Mutations in a minibinder designed against streptococcal lipoprotein BUG3

The starting design was a helical minibinder of 72 residues, resting mainly through its second and fifth helices on strands and loops of the Streptococcus lipoprotein BUG3. All structures and binding outcomes described here were computed, not measured.

Target sequence: MVTPSTTKEDKEATKQKQITYLKEHEQEIVDFVKSKNSKIASIQVNWSDIRWGEAGNGTPQGGGEIIELYGGFNHIENSGWNVTIEIVNEMPDLKTMMLSNGFGVGGEVFE

Starting binder sequence: DREYREFLRYLRRAKRNPSSKTIRELLRFLYNNQRVLRRFRREFPREFRIMQGMSYGEKVAYLYRIIRRELQ

Folding the sequences together gives this model.
């Protein structure tokens, strides 16, 4: 009898769907990040740095799953931003997007 | 400041009903509004510094603890 592996393979397939969805909506993400600082002319998303996590695990109501995206801006070396997006019904909900740590260059705040 | 008054409304909402949801909404408003975040940094420099070293989930848990303590 062949029992399908539903836990590990299902989770990897779900993550791939989430990545694909985010890539398909890259312009919306870029526009969101740019809108937060008028000095930002361009955004570079680092699709090699996607991180899954959980929100509010230390709270009594528990938390949900989140995805964090990272990247740079204005083609500046060592520039950084990241957004947090909550997962709702196994998919990223772009309405929940949060600019999690502001903008920085080499560890200094960029305003 | 209009945006900061809105931040205070989110803060009052979280104080009234401290939950993962209300804290996430507060955190999202704070970080998505750069003028508000700059004022928060000036007025709560210790809290800002602590949060800057935290992951998203840690920020949520930290704010929950602070707000609960203020309700005591």
């Amino acid at each position: 009898m062949v029992t399908p592996s539903t836990t590990k393979e299902d989770k990897e397939a779900t993550k791939q769907k989430q990545i694909t969805y985010l890539k398909e909506h890259e312009q919306e993400i870029v526009d969101f990040v740019k809108s937060k600082n008028s000095k930002i002319a361009s955004i570079q998303v680092n699709w090699s740095d996607i991180r899954w996590g959980e929100a509010g695990n230390g709270t009594p109501q528990g938390g949900g799953e989140i995805i964090e995206l990272y990247g740079g801006f204005n083609h500046i070396e060592n520039s950084g931003w990241n957004v947090t997006i909550e997962i709702v019904n196994e998919m990223p909900d772009l309405k929940t997007m949060m600019l999690s740590n502001g903008f920085g260059v080499g560890g200094e705040v960029f305003e | 400041d209009r945006e900061y008054r809105e931040f205070l409304r989110y803060l009052r909402r979280a104080k009234r009903n401290p939950s993962s949801k209300t804290i996430r909404e507060l955190l999202r408003f704070l970080y998505n509004n750069q003028r508000v975040l700059r004022r928060f940094r000036r007025e709560f420099p210790r809290e800002f510094r602590i949060m800057q070293g935290m992951s998203y989930g840690e920020k949520v848990a930290y704010l929950y603890r602070i707000i609960r303590r203020e309700l005591q």

The second helix lay across target Met98 and formed salt bridges to target Glu86, while the fifth reached the region from target Ala55 to Ile66. Each candidate was compared with its parent, the best design up to that point. Mutations always refer to the binder.

Adding Ser19 to Pro and Lys59 to His was predicted to make binding much weaker. Ser19, in a loop, had touched target Gln61, and Lys59, in the fifth helix, had hydrogen bonded to target Asn101. The candidate could not be placed reliably on the target, and either a stiffer loop or the shorter reach of histidine might have been responsible.

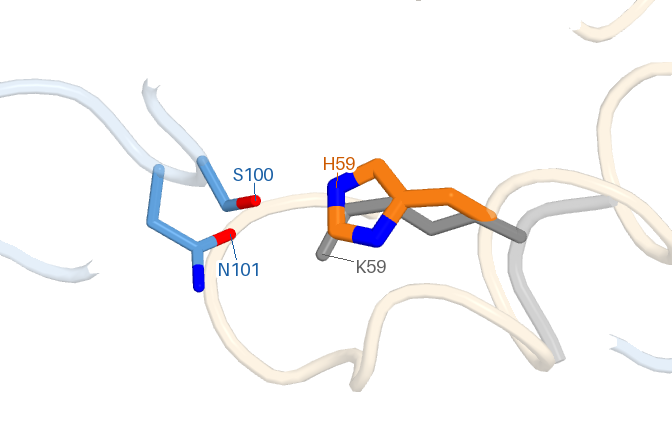
Lys59 to His near target Ser100 and Asn101, with the old side chain in gray, the new one in orange and target residues in blue. Throughout, dashed lines are the polar contacts of just the one model drawn; a bond that most other predictions lack is treated as absent in the text.

Bearing Ser19 to Asp and Tyr56 to Phe, the binder was predicted to bind less strongly. Tyr56, in the fifth helix, had rested against target Ala55, Ile66, Thr84 and Met98 and hydrogen bonded to Glu86. Phenylalanine lacks the hydroxyl, a plausible cost, but the binding mode was uncertain and Asp19 may also have contributed.

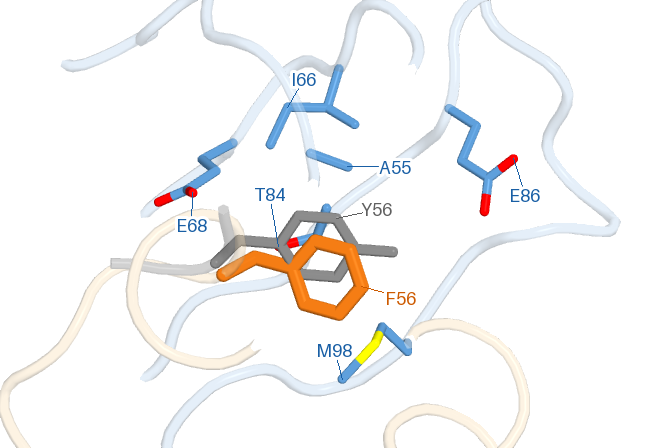
Tyr56 to Phe among target Ala55, Ile66, Thr84, Glu86 and Met98.

When Gly57 was changed to Trp, predicted binding went up. Glycine had only grazed target Glu54 and Gly56, whereas tryptophan spread from the fifth helix across target Glu54, Ala55, Thr59, Gly63, Gly64 and Ile66. The broad ring probably covered surface left open by the target's small residues, and glycine's removal may have steadied the helix. This candidate became the parent.

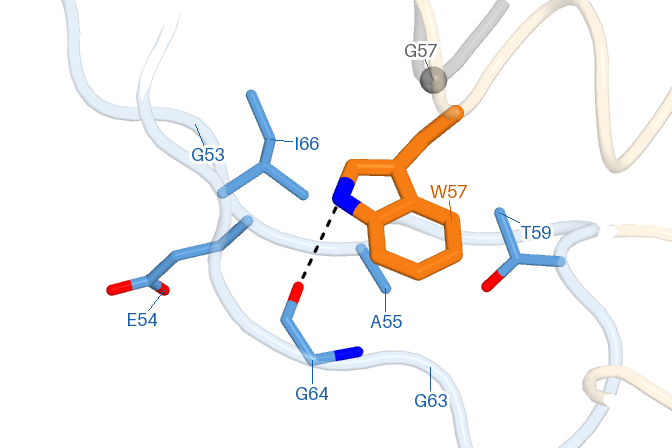
Gly57 to Trp against target Glu54, Ala55, Thr59, Gly63, Gly64 and Ile66.

Adding Leu27 to Met, Tyr31 to Glu and Ala61 to Val made modelled binding much weaker. Positions 27 and 31 both still met target Met98, but Glu31 lost the tyrosine's contact with target Ser100, and Val61 only brushed target Thr59, on which alanine had rested. Replacing a ring with a charge beside a hydrophobic methionine may have been costly, although no mutation was tested alone.

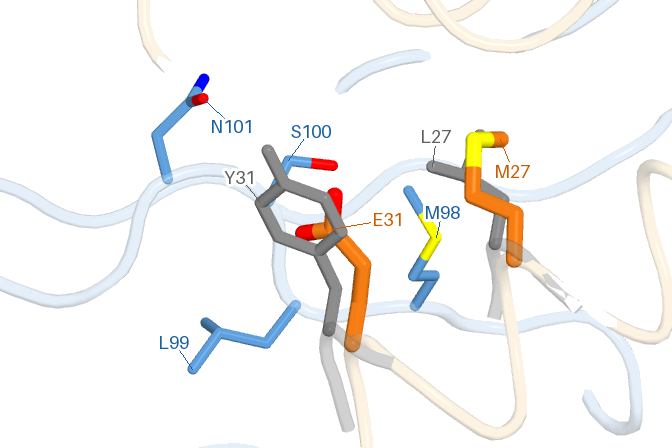
Tyr31 to Glu and Leu27 to Met beside target Met98 to Asn101.

With Gln34 to Pro and Trp57 to Gly, the binder was expected to hold the target less strongly. In the third helix, proline still touched target Lys36 but lost glutamine's hydrogen bond to its backbone. Gly57 gave up the tryptophan's extensive packing, undoing the earlier gain and probably explaining at least part of the decline.

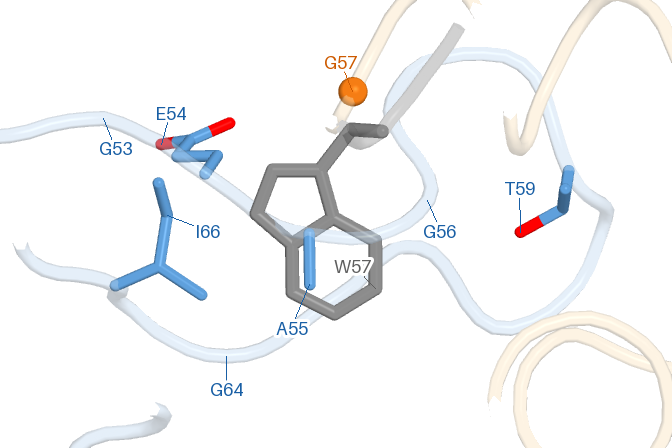
Trp57 to Gly near target Glu54, Ala55, Gly56, Thr59 and Ile66.

When Trp57 alone was changed to Asp, predicted binding fell sharply, and no dependable complex emerged. Aspartate could not cover the same surface, and it would have brought a negative charge near target Glu54, which may explain why it fared worse than glycine.

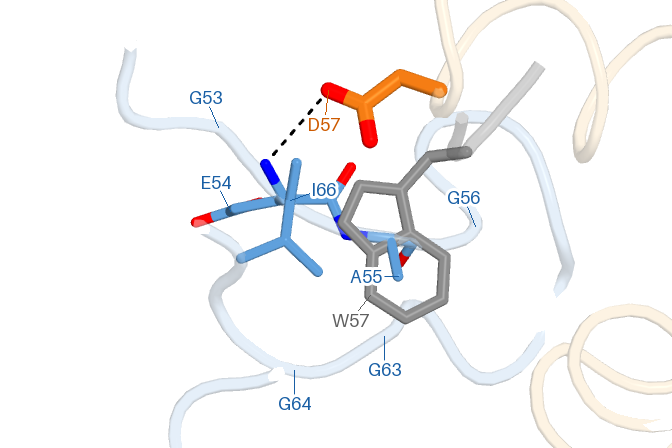
Trp57 to Asp near target Glu54, Ala55, Gly63, Gly64 and Ile66.

Adding Arg24 to Asn, Arg41 to Leu and Lys59 to Val greatly weakened predicted binding. Arg24, in the second helix, had formed a salt bridge with target Glu86, and Arg41, in the third, with target Glu111; Lys59 had only skimmed target Ser100 and Asn101. Removing three positive charges may have suited this acidic surface poorly, but the candidate's position was unresolved.

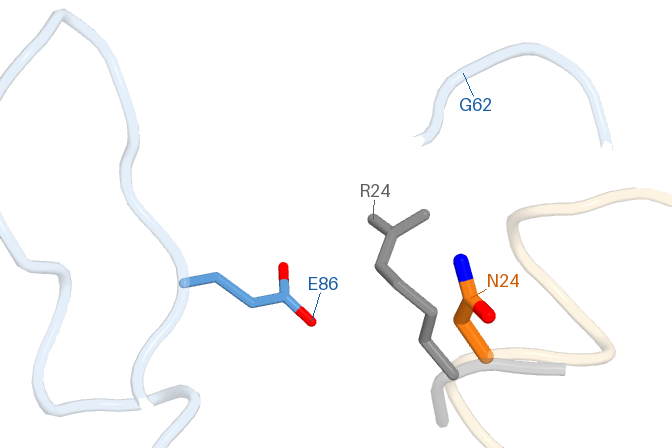
Arg24 to Asn near target Gly62 and Glu86, with the variant laid onto the earlier design's pose.

Bearing Gln34 to Glu, Arg49 to Glu and Trp57 to Gly, the binder bound less strongly in the model. Glu34 lost the backbone hydrogen bond to target Lys36, and position 49 made no lasting contact either way. The tryptophan's packing again disappeared, making its removal a likely cause.

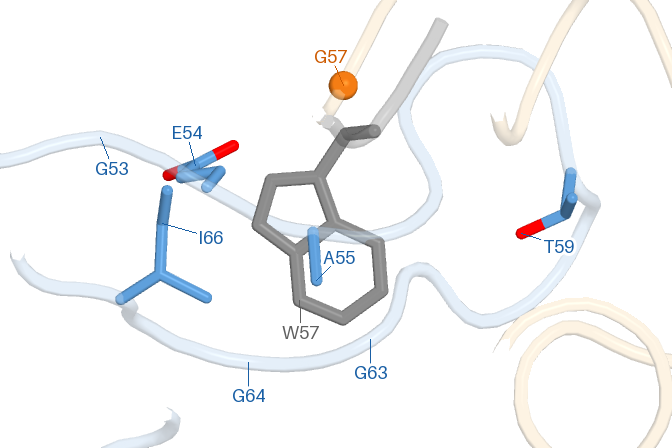
Trp57 to Gly beside target Glu54, Ala55, Thr59, Gly63, Gly64 and Ile66.

When Ser20 to Glu, Asn32 to Met and Gln34 to Asn were made together, predicted binding dropped steeply, leaving no trustworthy pose. Ser20 had lain against target Pro60 and Gly62, and Gln34 had bonded to target Lys36. Asn32, in the second helix, had hydrogen bonded to the backbone of target Met97 and Leu99. A methionine side chain cannot replace such bonds, which offered one possible explanation.

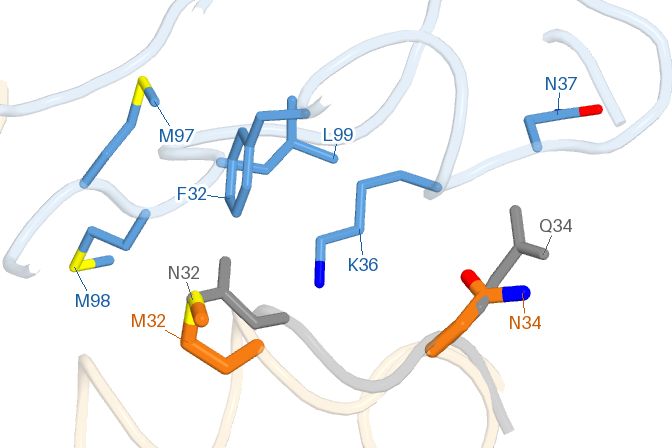
Asn32 to Met and Gln34 to Asn near target Phe32, Lys36, Asn37 and Met97 to Leu99.

Adding Gln34 to Arg and Val60 to Glu was predicted to make binding much tighter. Val60, in the fifth helix, had touched target Pro60; glutamate instead hydrogen bonded to the backbone of target Gly56. Arg34 traded its predecessor's hydrogen bond for glancing contacts with target Lys36, Asn37 and Glu111. The whole binder shifted, bringing Arg24 to target Thr84 and Met98, and Tyr31 to target Leu99. The gain may have come from this reseating, and could not be assigned to either mutation. Both were carried into the new parent.

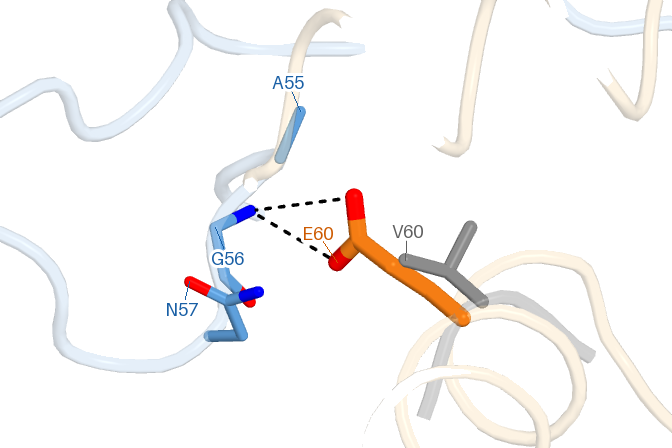
Val60 to Glu beside target Ala55, Gly56 and Asn57, with the old binder laid onto the new pose.

With the loop mutations Ser19 to Pro and Met54 to Glu, the binder was expected to bind less strongly. Position 19 remained clear of the target. Met54 had grazed target Asn101, while Glu54 bonded through its backbone to target Asn82. Nearby, binder Gln52 lost hydrogen bonds to target Asn101 and Gly107 and gained one to Gly102, a rearrangement that did not clearly explain the decline.

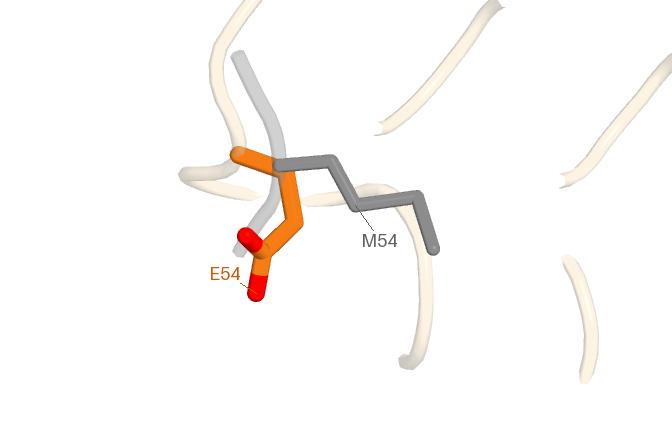
Met54 to Glu, with no target residue close enough to be drawn.

When Arg24 was changed to His and Arg41 to Ile, predicted binding stayed about the same, and the parent was kept. His24 only brushed target Glu86, and Ile41 still rested on target Val109, so both salt bridges were gone. New hydrogen bonds from binder Gln52 to target Gly102 and from binder Lys59 to target Asn101 may have compensated.

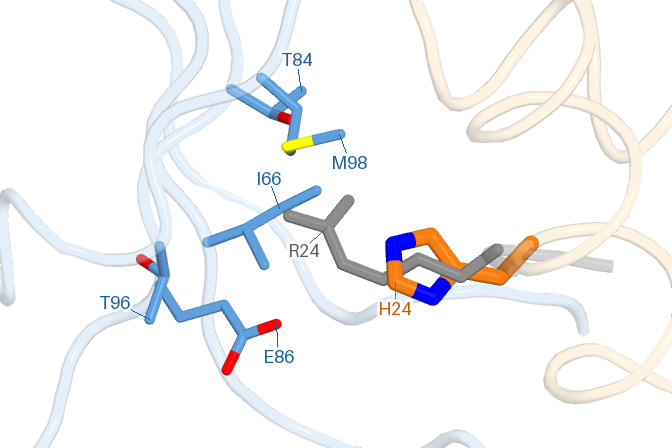
Arg24 to His near target Ile66, Thr84, Glu86 and Met98.

Adding Ile50 to Arg made no appreciable difference to predicted binding and was not carried forward. Neither residue at this position in the fourth helix engaged the target steadily, which probably explained the tolerance.

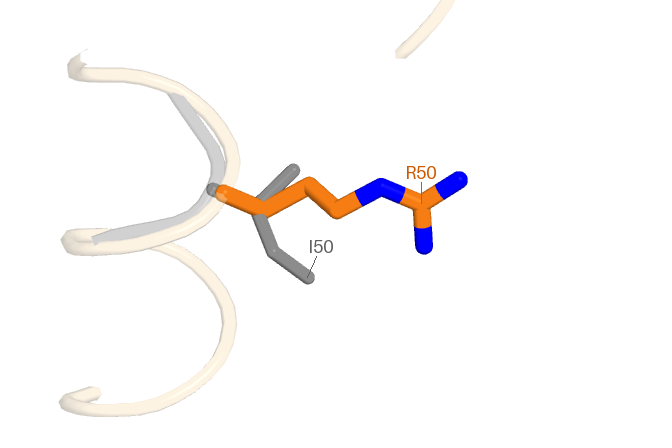
Ile50 to Arg, with no target residue near enough to be shown.

Bearing Phe48 to Tyr, also in the fourth helix, the binder was predicted to bind less strongly. Both rings lay against target Val109, so the contacts did not explain the loss. The added hydroxyl may have been awkward in a nonpolar setting.

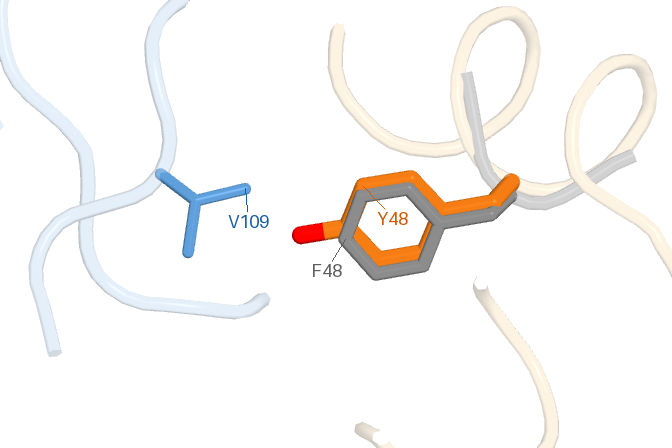
Phe48 to Tyr beside target Val109.

When Arg24 alone was changed to Ser, computed binding fell sharply. Arginine had lain along target Ile66 and Met98, hydrogen bonded to Thr84 and paired with Glu86. Serine reached none of these, and the binder shifted. Since histidine had been tolerated, albeit alongside another mutation, side-chain size may have mattered as well as charge.

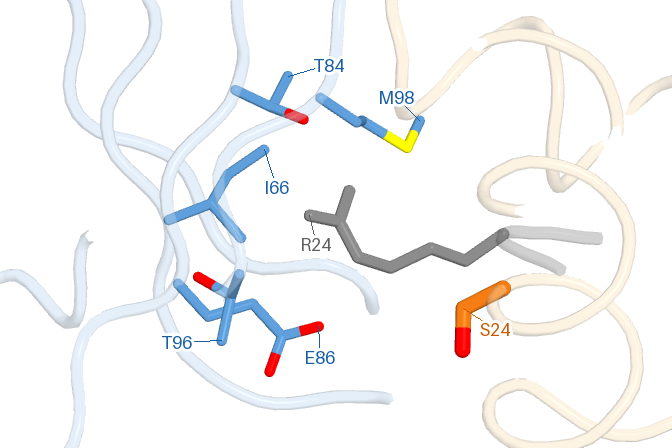
Arg24 to Ser near target Ile66, Thr84, Glu86 and Met98.

Adding Arg41 to Trp, Arg49 to Ser and Ser55 to Lys was predicted to make binding weaker. Trp41 kept the contact with target Val109 but not the salt bridge to Glu111, and position 49 stayed out of contact. Lys55, replacing a loop serine that had scarcely met the target, pressed against the like-charged target Arg51. Binder Trp57 also lost its hold on target Glu54 and Ile66, so repulsion may have unsettled this region.

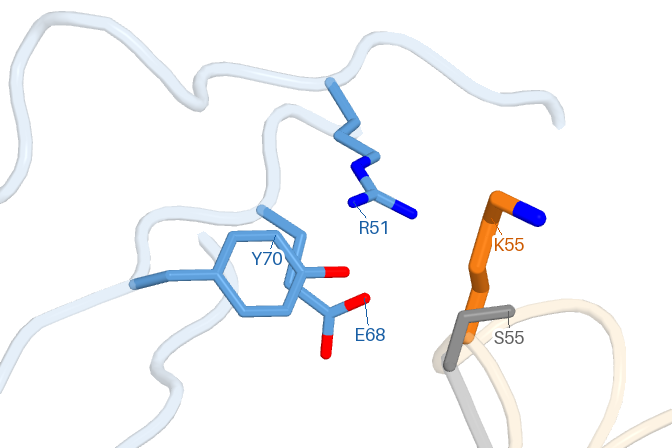
Ser55 to Lys near target Arg51, Glu68 and Tyr70.

With Arg28 to Val, Phe48 to Met and Ile67 to Val, the binder was expected to bind more strongly. Val28, in the second helix, kept arginine's contact with target Met98, offering it a compact nonpolar partner. Met48 withdrew from target Val109, and position 67 remained away from the interface. Binder Tyr31 and Gln52 gained contacts with target Gly102, and binder Tyr56 with target Ala55. No mutation could be credited individually, and all three were retained.

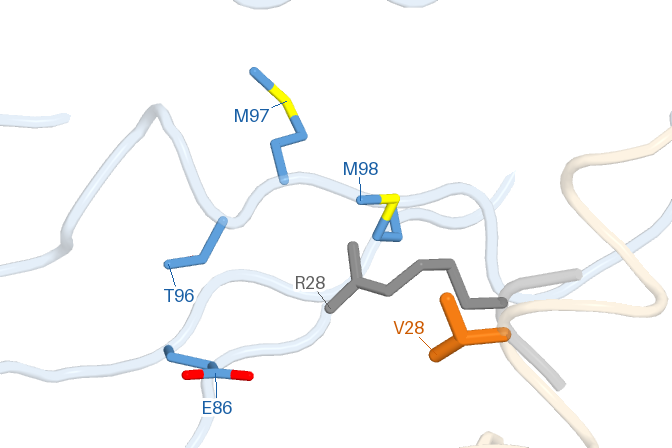
Arg28 to Val near target Glu86, Thr96, Met97 and Met98.

This last candidate was the best overall, with a confidently modelled interface and far stronger predicted binding than the starting design. It carried Arg28 to Val, Gln34 to Arg, Phe48 to Met, Gly57 to Trp, Val60 to Glu and Ile67 to Val.

Final binder sequence: DREYREFLRYLRRAKRNPSSKTIRELLVFLYNNRRVLRRFRREFPREMRIMQGMSYWEKEAYLYRIVRRELQ

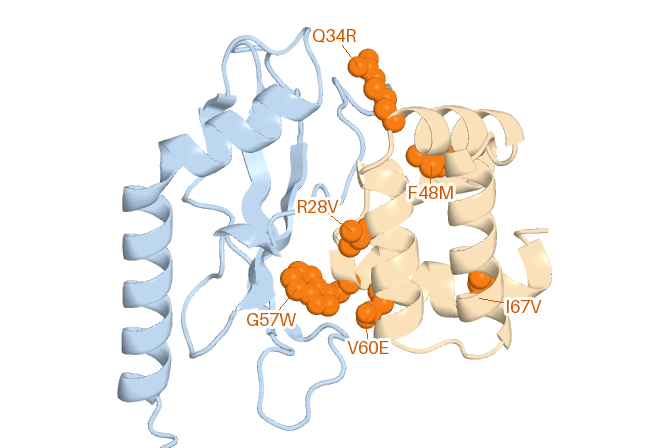
The final complex, with the target in pale blue, the binder in pale orange and side chains that differ from the start as orange spheres.

The predictions most clearly favored a large aromatic residue at binder position 57, finally lying against target Arg51 to Glu54, Ile66 and Glu68, and a long side chain such as arginine at position 24, reaching target Thr84 and Glu86. The target loop from Met98 to Gly102 was held by nonpolar or aromatic packing from binder Val28 and Tyr31 and by hydrogen bonds from binder Asn32, Gln52 and Lys59. Binder Tyr56 covered target Ala55, Ile66 and Thr84, while binder Arg38 and Arg41 paired with target Glu111. Arg34 and Glu60 were favored as a pair, although neither was among the main final contacts.

The predictions disfavored glycine or aspartate at binder position 57, serine at 24 and tyrosine at 48. Less certainly, because other mutations accompanied them, they also argued against an acid at 31, the loss of hydrogen-bonding groups at 32 or 56, and a positive charge at 55 facing target Arg51.